# Fitting a minibinder to an LprI-like protein

This site poses a problem of mixed chemistry. Aromatic and aliphatic side chains lie beside acidic groups, amides and exposed loop backbone, and a binder must cover the greasy parts while compensating the polar ones for any water they lose. The target is a lysozyme inhibitor LprI-like N-terminal domain-containing protein from Acinetobacter, and the binder is a helical design of 88 residues.

Target sequence: MMKYLTNLIFYAFLSTSICSIAYAKCNQTDQLQTYSCMEQQLKTDKVKMNKIYQRIYQQYDAKNKALLEKAQKAWLSYRDAQCTELTGSLYYGAMGLASGFAHLDCEMNATQFRLKELTSLLEGQ

Starting binder: VEKYFEKFKVLFQEFLNSVKETASVLNPKKRFVFLKYAKYVKRIIENIYRILVSAVAKGESEEKLDEISQKLDKLLAEYAEIAEEFLQ

All structures here are predicted, and every effect reflects a computed assessment of the interface rather than a measurement. Mutations are always in the binder. Each mutant is built from and compared with the reference, the best design so far, and its mutations carry forward only if it becomes the new reference.

## The middle of helix 2

Binder Tyr37 hydrogen-bonds to target Gln31 and rests against it and target Ala98 and Phe101. What does Tyr37→Leu do?

Predicted affinity is far lower, and no reliable pose emerges. Leucine is hydrophobic too, but probably cannot replace the ring's reach or the hydroxyl's bond.

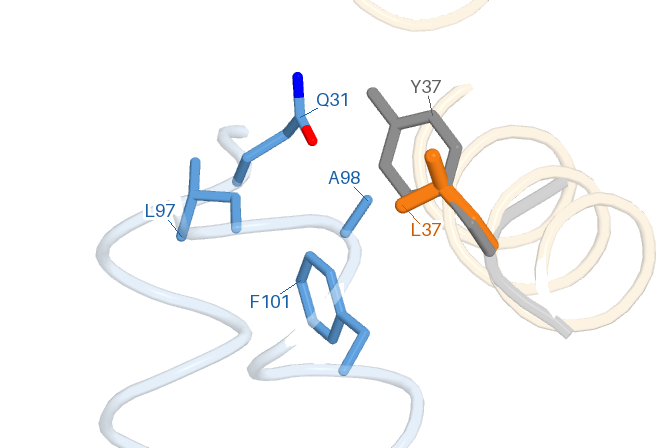
Tyr37→Leu is laid onto the reference pose near target Gln31, Ala98 and Phe101, with the old side chain gray, the new one orange and target residues blue. Dashes in these pictures mark polar contacts in a single prediction; some don't hold up in repeat predictions, and the text doesn't count them.

Binder Ile44 nestles among target Thr29, Asp30, Gln31 and Thr34, while Lys9 on binder helix 1 has no steady partner. How does Ile44→Ser with Lys9→Ile fare?

It scores far below the reference and cannot be placed with confidence. Lost packing from the small serine is a likely cause, though neither mutation is tested alone.

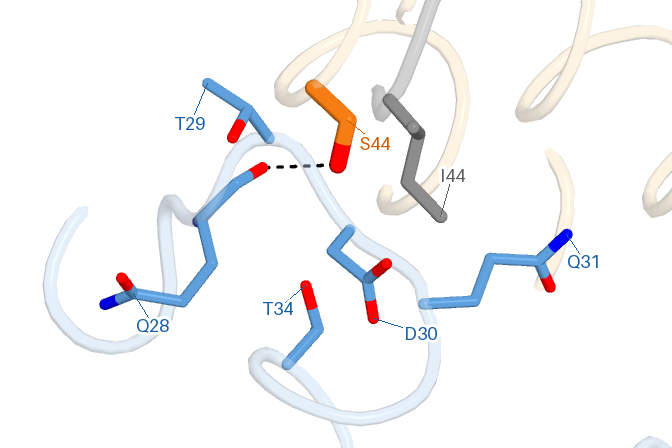
Ile44→Ser is shown with target Thr29, Asp30, Gln31 and Thr34.

What if Tyr37→Thr, facing target Gln31, Ala98 and Phe101, accompanies Tyr49→Arg, at a helix 2 position without steady contact?

The modelled interaction gets much weaker, leaving the pose uncertain. Threonine has a hydroxyl, but presumably holds it too near the backbone to stand in for tyrosine's.

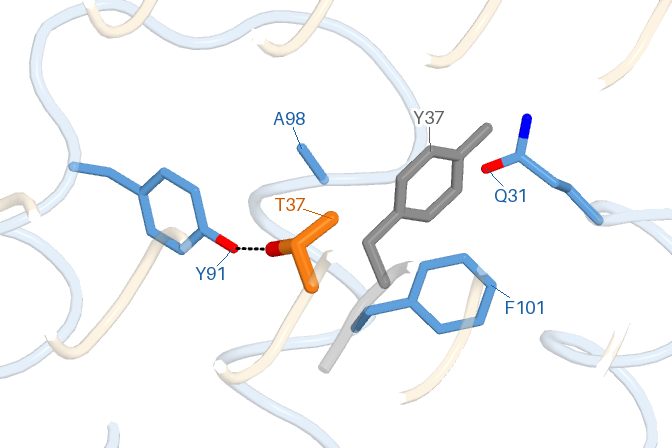
Tyr37→Thr is shown with target Gln31, Tyr91, Ala98 and Phe101.

Binder Ile48 touches target Thr29, and Leu76 on binder helix 3 has no regular target contact. What follows from Ile48→Leu with Leu76→Met?

The mutant scores about level with the reference. Binder Leu48 still meets target Thr29, suggesting that either isomer fits. Elsewhere, binder Lys9 gains a hydrogen bond to target Asn7, and binder Glu85 leaves target Met95.

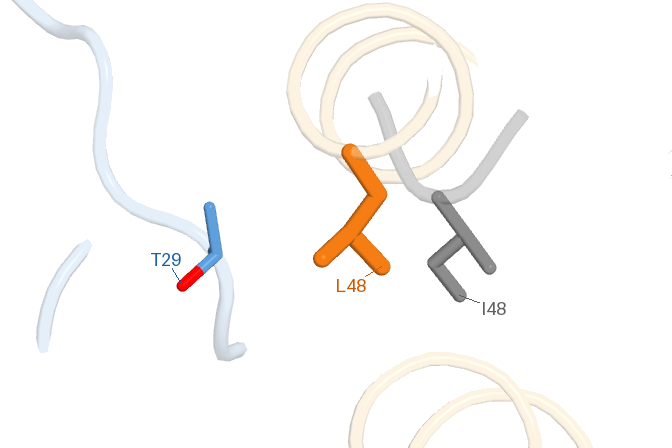
Ile48→Leu is shown beside target Thr29.

Tyr37→Val replaces the ring lying against target Gln31, Ala98 and Phe101, and Phe5→Trp alters a helix 1 residue with no steady partner. What is their joint effect?

The pair is computed to be strongly unfavorable, with no dependable pose. Valine, short and unable to hydrogen-bond through its side chain, probably shares leucine's shortcomings here.

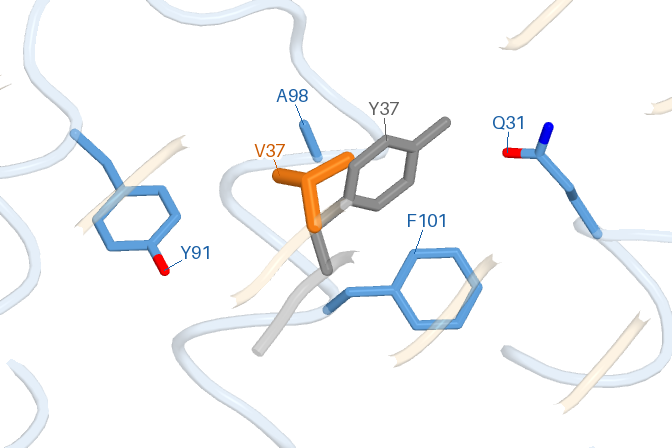
Tyr37→Val is shown with target Gln31, Tyr91, Ala98 and Phe101.

How does Ile44→Arg, at the contact with target Thr29, Asp30, Gln31 and Thr34, perform alongside Glu46→Val, at a nearby position lacking steady contact?

Predicted affinity is far lower, and the binder's placement is unresolved. Although arginine could in principle pair with target Asp30, it may be too long and polar for this spot. The second mutation's share is unknown.

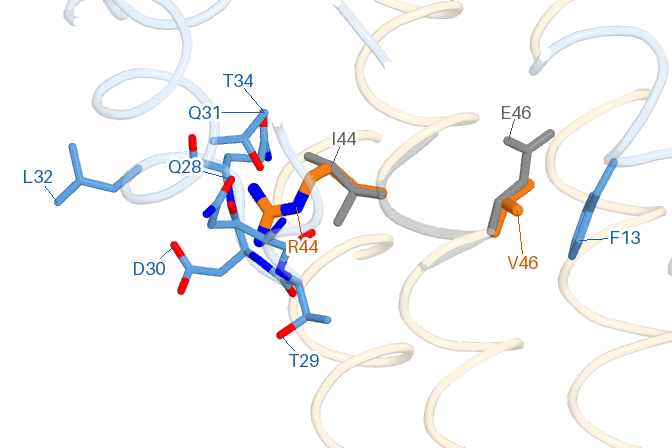
Ile44→Arg and Glu46→Val are laid onto the reference pose near target Phe13, Thr29, Asp30, Gln31 and Thr34.

## The early turns of helix 2

Binder Lys29 leans on target Leu90, while Val1, at the binder's tip, has no steady contact. What do Lys29→Gln and Val1→Leu do?

The mutant scores above the reference and replaces it. Binder Gln29 keeps the packing and adds hydrogen bonds to the backbone of target Ser89 and Leu90. Since binder Leu1 gains no partner, those bonds are the likelier explanation, though unproven.

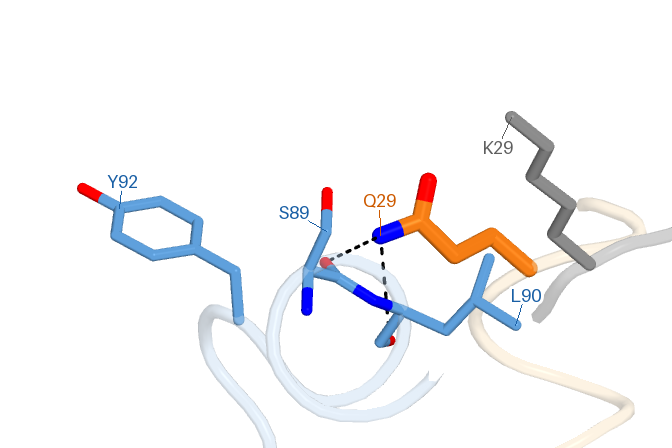
Lys29→Gln is shown with target Ser89, Leu90 and Tyr92.

Binder Tyr40 lies against target Met38, Phe101 and Asp105, hydrogen-bonding to the last. What happens when Tyr40→Phe is combined with Tyr37→Leu, opposite target Gln31?

The modelled interaction gets much weaker, without a trustworthy pose. Tyr37→Leu does this alone, so the result cannot tell us whether the hydroxyl of binder Tyr40 matters.

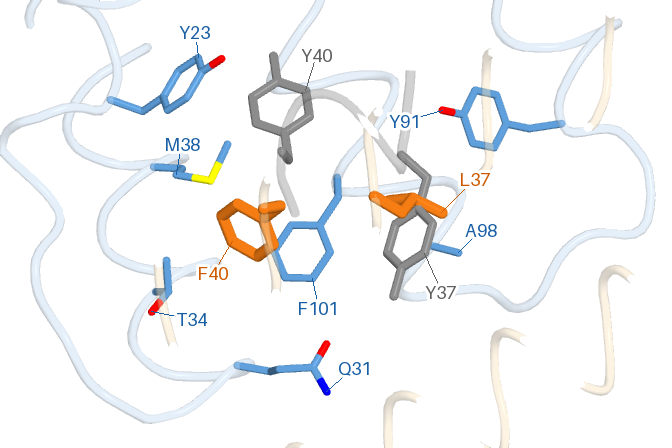
Tyr40→Phe and Tyr37→Leu are shown with target Tyr23, Gln31, Met38 and Phe101.

## Helix 2 and its flanks

Binder Ile51, late in helix 2, touches target Thr29. What is the effect of Ile51→Ala?

Predicted affinity is essentially unchanged. Alanine gives up the contact, which therefore seems to contribute little.

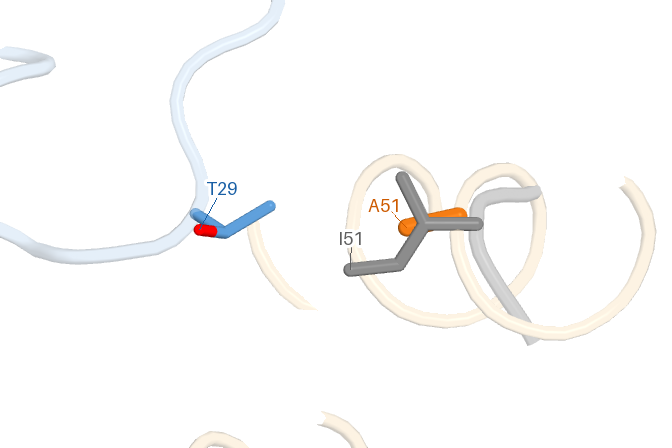
Ile51→Ala is shown beside target Thr29.

Binder Phe12, on helix 1, has no consistent target contact in the reference. How does Phe12→Leu compare?

It scores about the same. Leucine finds no partner either, so the interface probably has little to gain or lose.

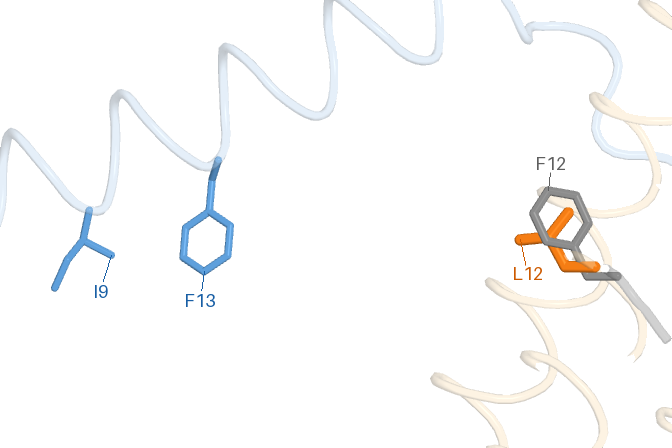
Phe12→Leu is shown with target Ile9 and Phe13.

Binder Arg43 hydrogen-bonds to the backbone of target Tyr23. What comes of Arg43→Met together with Ile51→Glu, next to target Thr29?

The pair is computed to be favorable, and this mutant becomes the reference. Binder Met43 lies against target Tyr23, and binder Glu51 only grazes target Thr29. Target Asp30 loses binder Ile44 and gains a salt bridge with binder Lys74, although the like-charged binder Glu78 is now close. Binder Val33 also picks up target Leu90. Either the new packing or the salt bridge may help, and neither mutation can take sole credit.

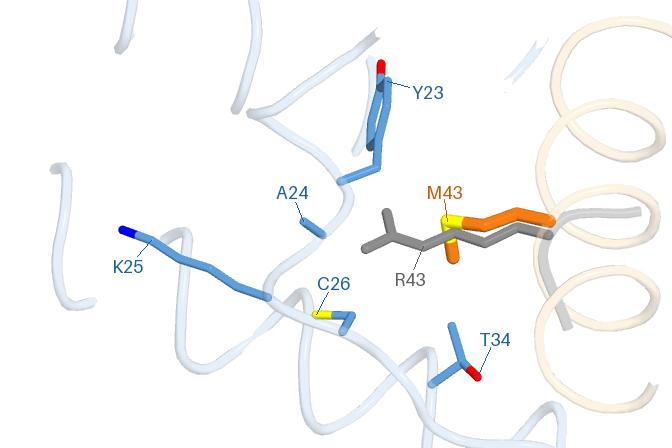
Arg43→Met is shown with target Tyr23, Ala24, Lys25 and Cys26.

Binder Val33 contacts target Leu90 and Tyr91. Binder Asn47 touches target Asn27 and hydrogen-bonds to the backbone of target Cys26 and Gln28. What do Val33→Ala and Asn47→Asp do?

The mutant scores far below the reference, and its pose is unreliable. Alanine offers less hydrophobic surface, and aspartate cannot donate hydrogen bonds as the amide does. Either or both could be responsible.

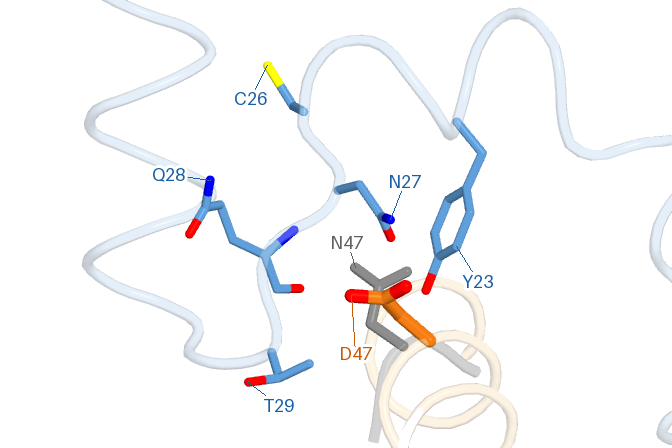
Asn47→Asp is shown with target Cys26, Asn27 and Gln28.

Binder Phe8 on helix 1 has no steady partner, and binder Tyr79 on helix 3 just brushes target Gln31. How does Phe8→Arg with Tyr79→Phe fare?

Predicted affinity is lower. Neither new residue gains a contact, but the pose shifts: target Phe10 trades binder Lys9 for binder Val19 and Lys20, while binder Val33 and Lys36 lose target Leu90 and Ala102, respectively. Contacts at the mutated positions do not explain this, though the binder's own packing may be disturbed.

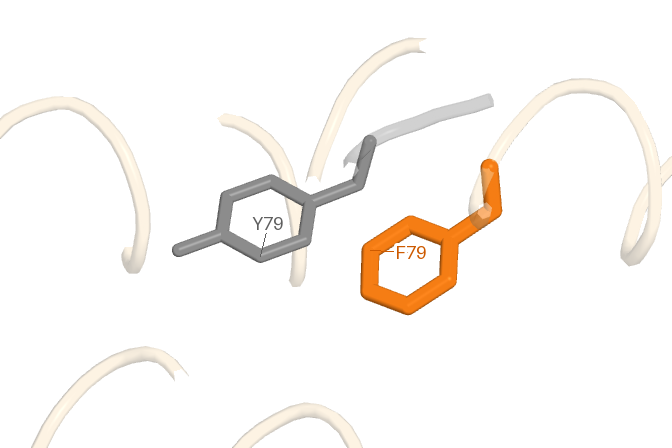
Tyr79→Phe is shown with no target residue near enough to draw.

Binder Lys36 touches target Ala102 and forms a salt bridge with target Asp105. What results from Lys36→His plus Ile44→Asn, amid target Thr29, Gln31 and Thr34?

The modelled interaction gets far weaker, and no convincing pose remains. This fits the other polar replacements of binder Ile44, although histidine may contribute.

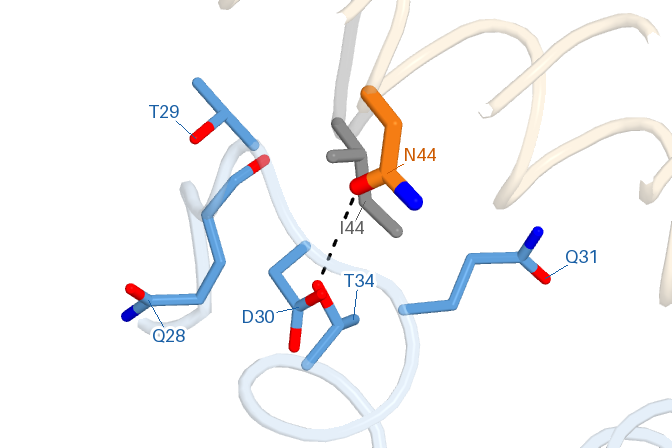
Ile44→Asn is shown with target Thr29, Gln31 and Thr34.

In the current reference, binder Tyr49 rests on target Tyr11 and Leu14, while binder Phe8 has no steady contact. What about Tyr49→Val with Phe8→Leu?

The pair is computed to be roughly neutral. Target Tyr11 still meets binder Val49 and faintly touches binder Leu8. Binder Val49 misses target Leu14, and binder Val33 loses target Leu90. New packing may compensate: binder Phe5 meets target Tyr4 and Leu8, and binder Glu46 meets target Ile18.

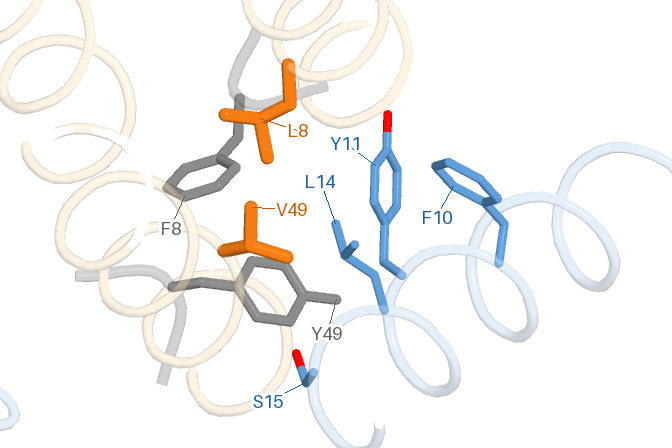
Tyr49→Val and Phe8→Leu are shown with target Phe10, Tyr11 and Leu14.

## Opposite target Ala102 and Asp105

Binder Lys36 lies against both these target residues and pairs its charge with the aspartate. What does Lys36→Ile do?

Predicted affinity is higher, and the mutant becomes the reference. Isoleucine keeps both packing contacts without the salt bridge. Plausibly, the lysine's charge pairing does not repay the cost of shedding water and fixing a flexible chain.

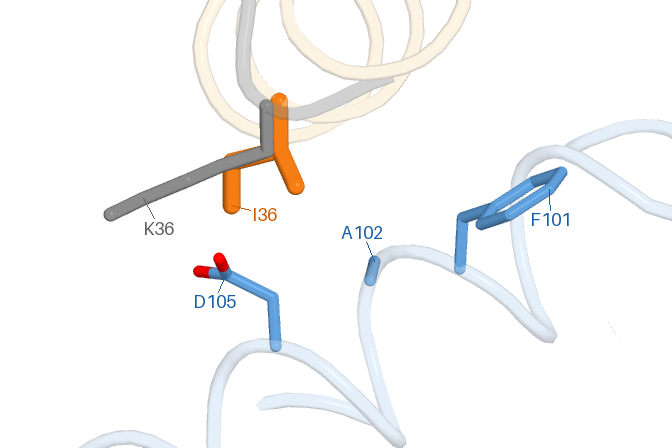
Lys36→Ile is shown with target Phe101, Ala102 and Asp105.

Binder Ile36 now covers target Ala102 and Asp105, and binder Lys9 lies along target Thr6 and Phe10. How does Ile36→Phe with Lys9→Ala compare?

It scores far below the reference. Binder Phe36 keeps target Asp105 but exchanges target Ala102 for Tyr91, and binder Phe32 switches from target Leu90 to Tyr91. Binder Ala9 scarcely reaches target Phe10. The ring may be too bulky, the lysine's packing may be missed, or both.

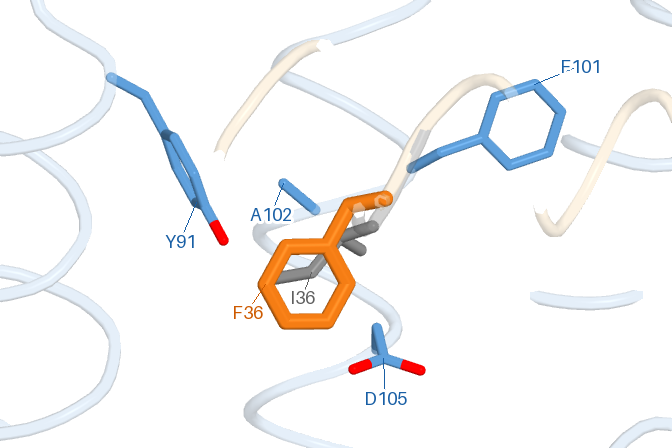
Ile36→Phe is shown with target Tyr91, Phe101, Ala102 and Asp105.

## The whole interface

The best design carries Val1→Leu, Lys29→Gln, Lys36→Ile, Arg43→Met and Ile51→Glu. It scores far above the start, and its interface is predicted with confidence.

Final binder: LEKYFEKFKVLFQEFLNSVKETASVLNPQKRFVFLIYAKYVKMIIENIYRELVSAVAKGESEEKLDEISQKLDKLLAEYAEIAEEFLQ

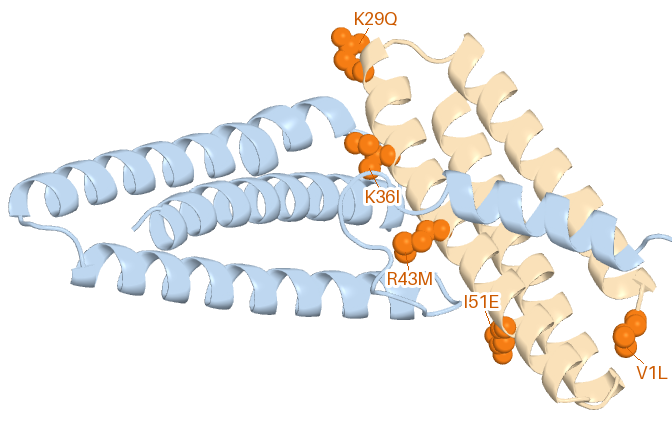
The final complex is shown with the target pale blue, the binder pale orange and side chains that differ from the start as orange spheres.

The predictions favor an interface carried by binder helix 2, with tyrosine at position 37 spanning target Gln31, Ala98 and Phe101, and isoleucine at 44 against target Thr29, Gln31 and Thr34. At binder position 36 they prefer a compact hydrophobic side chain to lysine, despite the neighboring acid.

On the evidence of paired mutations, they also favor binder Gln29 and Met43 with their companion changes, and keeping Val33 for packing and Asn47 for bonds to the target's loop backbone. Binder Tyr40 is well connected in the model but never tested alone. Binder positions 12, 48, 49 and 51 appear more forgiving.

The predictions argue against smaller, nonaromatic residues at binder position 37 and polar ones at 44. With less certainty about which mutation is to blame, they also argue against shrinking position 33, making 47 acidic, placing a ring at 36, or combining Phe8→Arg with Tyr79→Phe.